# Designing a minibinder against a Motilimonas GST N-terminal domain

The target is a glutathione S-transferase N-terminal domain-containing protein from Motilimonas.

Target sequence: MTYSSKDVALYHFTACPYCRKVRDSLNEQKLNIELRDVRKHTHYHQELISKGGKATVPCLRIKEADGYRWLYESNDIIKFLKQQVK

Starting binder: MSRVERFFERSVERYWDELDEEGREEIEEEGFEENFPLDNAQHFYEYNKREGDFEDLFEEYGIESEEDVRDLMDEHLDYLEDMIEEFVRERR

Computed backbone of the complex, before any changes:
């Protein structure tokens, strides 16, 4: 299944090298997705814990037919974005 | 300088090298106290796995995960904060 850029959101913060890796990959793809800064917005941080299961970033939230999938790990996120998001 | 302090110093150097300009500017504006040490324990842990320079330190302190590095950082927060502030000041 191919996803739209509107189907994904990246949970991150600015001074995070692994998050920077994902952001750099997005720029290389010319892919513009929603960015959710967990340091500037406490509710995004709480959402990671309660719905994603871990407080770590980067994390990609992926819209599915029945809810959301939470994909952690910068390399896995980059692979998903390159392979499954237009 | 202790092995722990050298581990932190080398890890901060790597961390800084891997940030972009926006990330460095955020640190200069907000500082390190709330944002850096505990949020970046994963980066410090994985630095050693990649480079292998501090295997003896990891063995001595029983470091097997990023959480163990976070615990070590907690024990040394005053040192980390001072060292990072000086590190950033020297590079402006």

All structures and binding effects here are computer predictions, with no laboratory measurement behind them.

## Around target F13, P17 and R20

The first variant, N to D at position 35 plus D to I at position 39, is predicted to bring no gain and no loss. Binder I39 still rests against target F13 but gives up the aspartate's salt bridge to target R39, which binder D35 only grazes. That bridge looks dispensable here. The starting binder remains the best design so far.

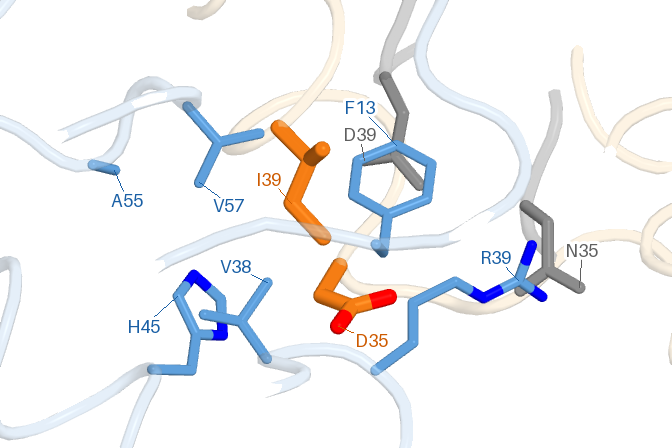
D to I at position 39 and N to D at position 35 near target F13 and R39, with old side chains gray, new ones orange and target residues blue. Only one of the repeated predictions is pictured each time, with dashes for its possible hydrogen bonds; the text follows the consensus of the predictions, so the two can differ.

With L to M at position 19 and E to M at position 46, binding is presumably reduced. Binder L19 normally lies against target A15, C16 and P17, and binder E46 hydrogen-bonds to target Y18. The variant cannot be placed reliably, and either mutation could be responsible.

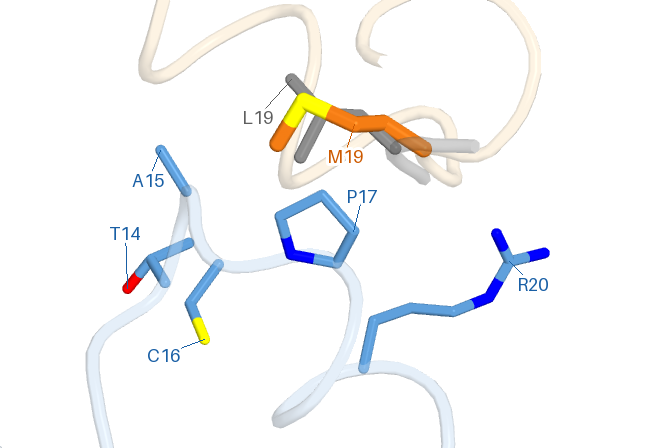
L to M at position 19, overlaid on the earlier pose near target A15, C16 and P17.

Given L to Y at position 19 alone, the binder is expected to hold the target more loosely. Again no dependable pose emerges. The target's A15–P17 patch probably suits leucine's shape better than a large ring.

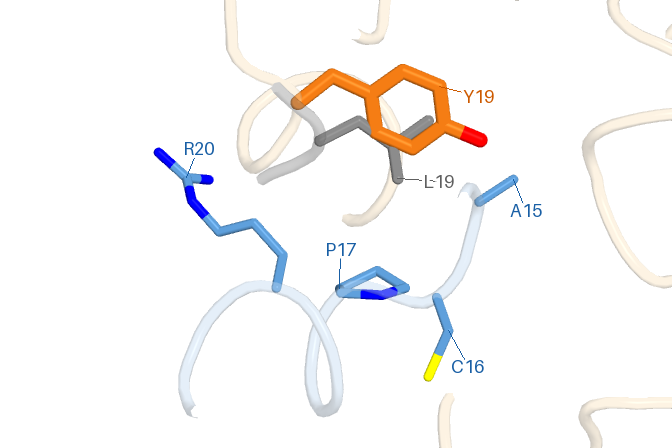
L to Y at position 19, overlaid on the earlier pose near target C16 and P17.

E to W at position 26 with E to V at position 46 is likely a setback. Binder E26 hydrogen-bonds to target T14 and the backbone of target A15. Neither replacement can accept hydrogen bonds as glutamate does, which may be why the docking turns uncertain.

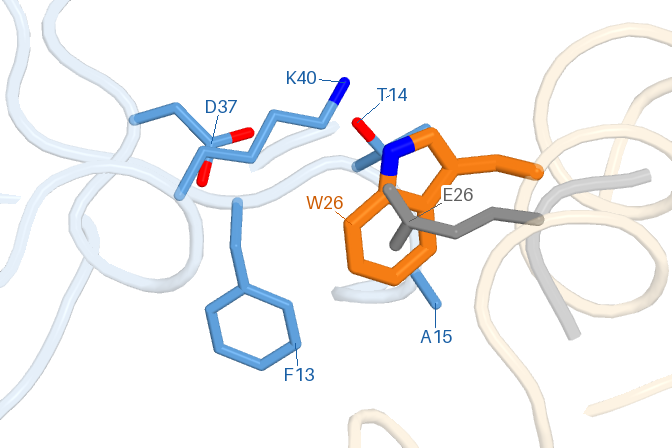
E to W at position 26, overlaid on the earlier pose near target T14 and A15.

The variant with D to E at position 20 is one to drop, with weaker predicted binding. Binder D20 leans on target R20 and forms a salt bridge with target R23, close to the like-charged target D24. Glutamate keeps the charge yet gives no reliable pose, so reach seems to matter.

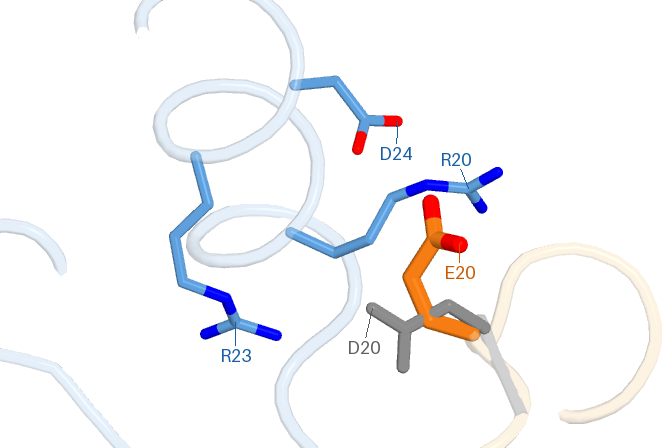
D to E at position 20, overlaid on the earlier pose near target R20, R23 and D24.

With L to K at position 19 and E to K at position 26, predicted binding falls. Binder K26 could in principle complement nearby target D37, but it forfeits glutamate's hydrogen bonds, while K19 brings charge to a nonpolar contact. The pose is unresolved, and the starting binder still stands.

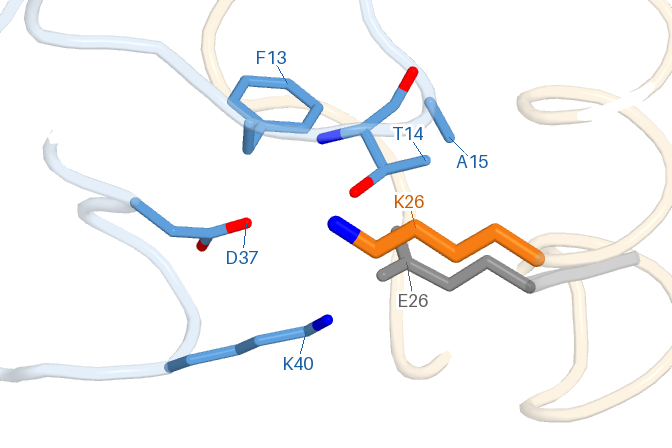
E to K at position 26, overlaid on the earlier pose near target T14 and D37.

## The binder's central loop and neighboring helices

Once F to M at position 36 is made, the binder is predicted to grip more tightly. Neither residue touches the target consistently at this stage, so the contacts don't explain the gain. This becomes the best design so far.

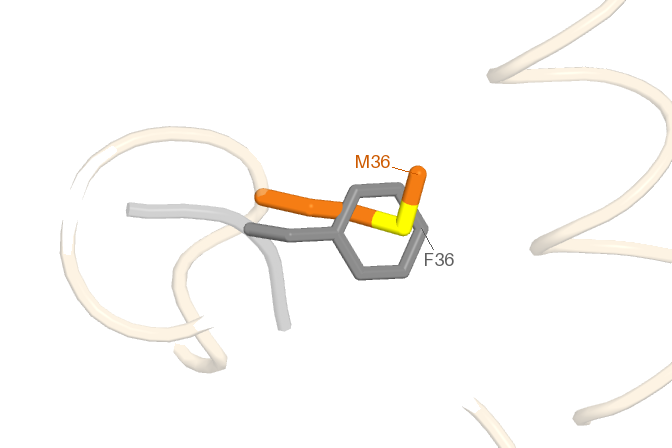
F to M at position 36, with no target residue near enough to draw.

Y to A at position 15 with E to A at position 46 is likely a major setback. Binder Y15 hydrogen-bonds to the backbone of target A15 and lies against A15 and P17, whereas binder E46 now only brushes target Y18. Losing the tyrosine is the likelier cause, though the variant has no trustworthy pose to inspect.

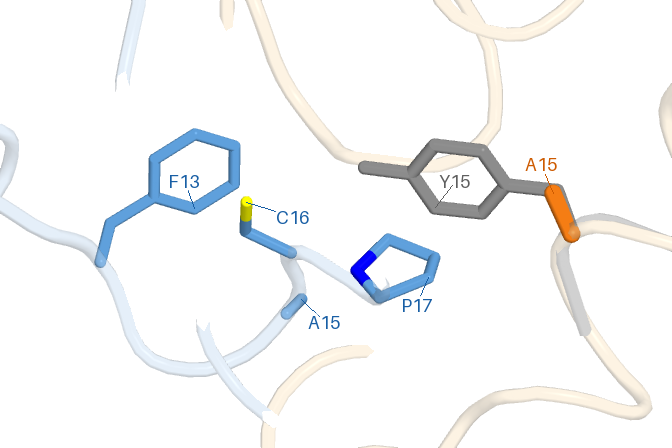
Y to A at position 15, overlaid on the earlier pose near target A15 and P17.

The variant with E to Y at position 18 and N to F at position 35 gets dropped, with much worse predicted binding. Binder E18 sits against target P17 and makes a backbone hydrogen bond with target R20, while binder N35 has no regular partner. The added rings may disturb the fit, as the docking becomes unreliable.

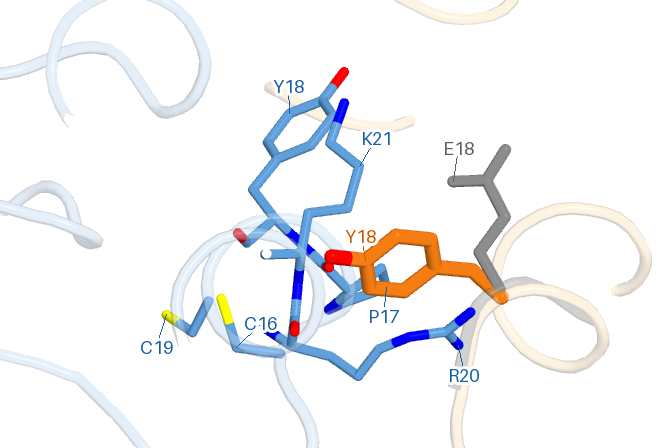
E to Y at position 18, overlaid on the earlier pose near target P17 and R20.

With L to Y at position 19 and P to A at position 37, binding is presumably much reduced. The pose is again uncertain. Tyrosine already fares poorly here alone, and although binder P37 has no stable target contact, its replacement may contribute too.

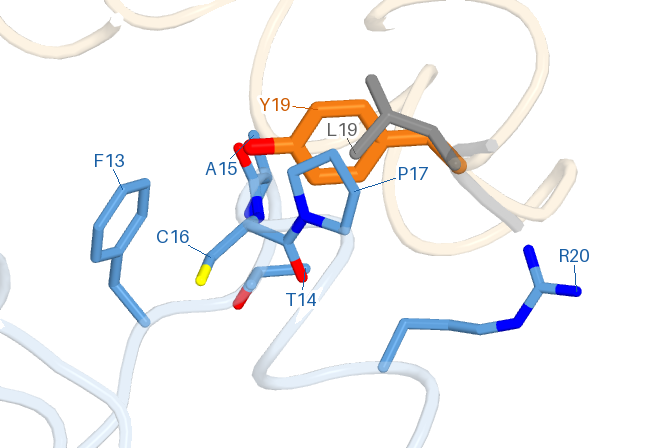
L to Y at position 19, overlaid on the earlier pose near target A15, C16 and P17.

Given N to Y at position 35, the binder is predicted to bind as before. Neither side chain settles against the target, and the mutation is left behind. Tolerance of a ring here hints that position 18 is the trouble in the earlier aromatic pair.

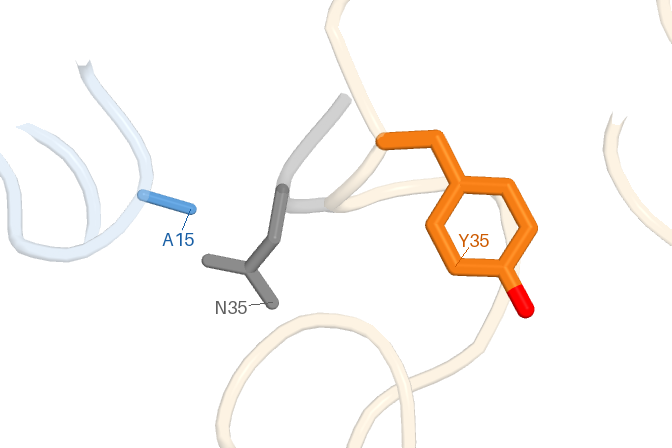
N to Y at position 35, near target A15.

## Target Y18, R39 and V57

E to D at position 33 with Y to E at position 47 is likely a large improvement. Binder Y47 has no lasting contact, but E47 lies against target Y18 and hydrogen-bonds to it, a natural pairing of carboxylate and phenol. Binder D33 loses a faint touch on target R39. Elsewhere, binder E30 gains a salt bridge to target R39, and binder M36 and D39 settle against target F13. E47 is the more visible explanation, but neither mutation is tested alone. Both enter the best design so far.

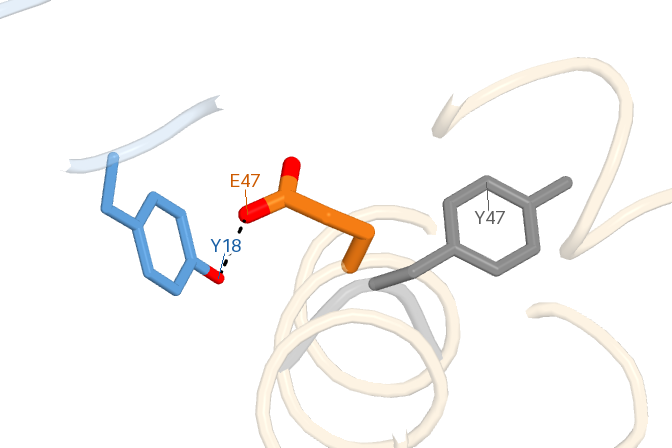
Y to E at position 47, beside target Y18.

The variant with L to V at position 19 and I to R at position 27 is a drop, predicted to bind far worse. Valine shortens the side chain covering target A15–P17, and arginine puts a charge where binder I27 meets target A15. Both plausibly spoil nonpolar packing, and no convincing pose remains.

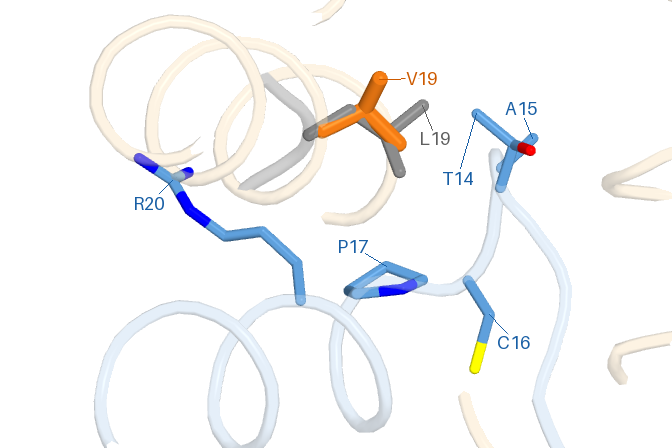
L to V at position 19, overlaid on the earlier pose near target A15, C16 and P17.

With E to D at position 18 and D to N at position 39, binding is presumably enhanced. Binder D18 keeps its predecessor's contacts. Binder N39 retains aspartate's contact with target T56 and hydrogen bond to the target V57 backbone, while shifting its packing from target F13 to V57. A neutral amide may be easier to bury here, though the credit cannot be divided. Binder D33 now reaches target F13 and binder F32 gains a backbone hydrogen bond with target R39, while binder E26 loses its bond to target T14. Both mutations join the best design so far.

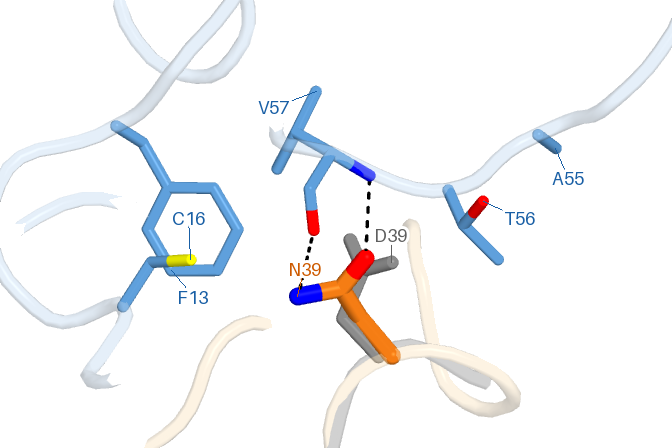
D to N at position 39, near target F13, T56 and V57.

## Target T14, A15 and H45

Given E to F at position 22, the binder is expected to bind far more loosely. Both residues merely skim target T14, so local contacts don't explain the loss. Farther away, binder E46 loses its hydrogen bond to target Y18, perhaps reflecting a shift of the binder.

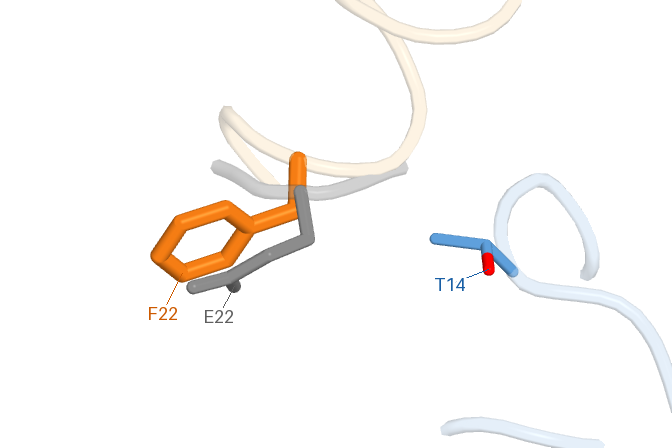
E to F at position 22, beside target T14.

Y to T at position 15 with M to F at position 36 is likely a severe setback. Binder T15 reaches target P17 but loses tyrosine's packing and hydrogen bond at target A15. Binder M36 by now nestles among target F13, V38, H45, A55, T56 and V57, whereas phenylalanine only grazes F13, suggesting that this pocket prefers a flexible chain. Binder D20's salt bridge and the backbone bonds from binder E30 and F32 to target R39 also disappear.

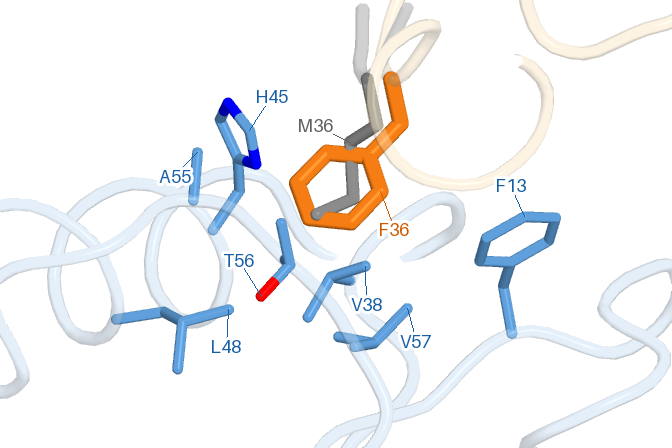
M to F at position 36, near target F13, V38, H45 and V57.

The variant with Y to L at position 15 and L to S at position 38 is a drop, with far weaker predicted binding. Like threonine, binder L15 keeps only the contact with target P17, and binder S38 scarcely reaches target T56, which leucine rests against. Binder E26 regains its bond to target T14, but the binder's central loop loses contacts with target F13, R39 and H45. Either mutation could contribute.

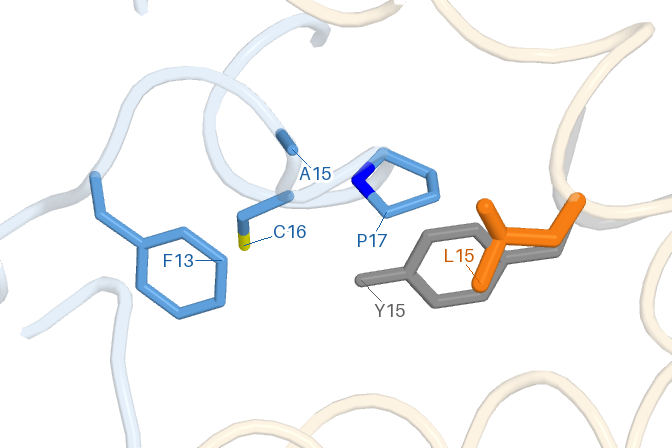
Y to L at position 15, near target A15 and P17.

## What this target wants

The overall best design carries E to D at positions 18 and 33, F to M at position 36, D to N at position 39 and Y to E at position 47. It is predicted to bind far better than the start, with a confidently modelled interface.

Final binder: MSRVERFFERSVERYWDDLDEEGREEIEEEGFDENMPLNNAQHFYEENKREGDFEDLFEEYGIESEEDVRDLMDEHLDYLEDMIEEFVRERR

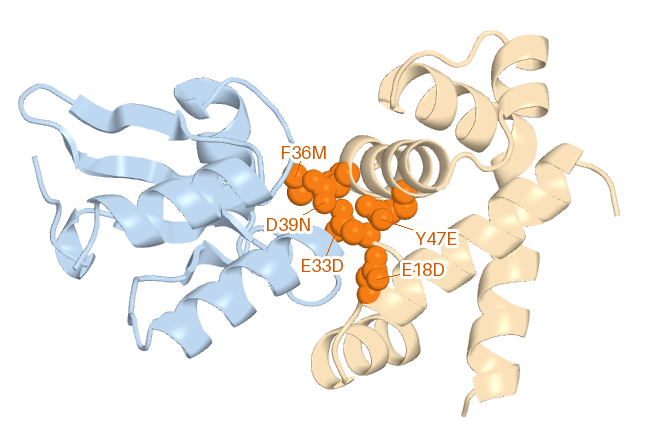
The final complex, with the target pale blue, the binder pale orange and mutated side chains as orange spheres.

At target A15–P17, the predictions favor binder Y15 for its ring and hydrogen bond, with nonpolar L19 and I27 alongside. They favor flexible M36 in the pocket by target F13, and L38 and neutral N39 at target T56 and V57. Acidic side chains suit the polar partners: short binder D20 for target R23, binder E26, E30 and D33 for target R39, and binder E46 and E47 for target Y18.

The clearest things to avoid, each tested alone, are tyrosine at binder position 19, glutamate at 20 and phenylalanine at 22 or 36. Every variant replacing binder Y15, E26 or E46 also fares worse in the predictions, though always alongside a second mutation.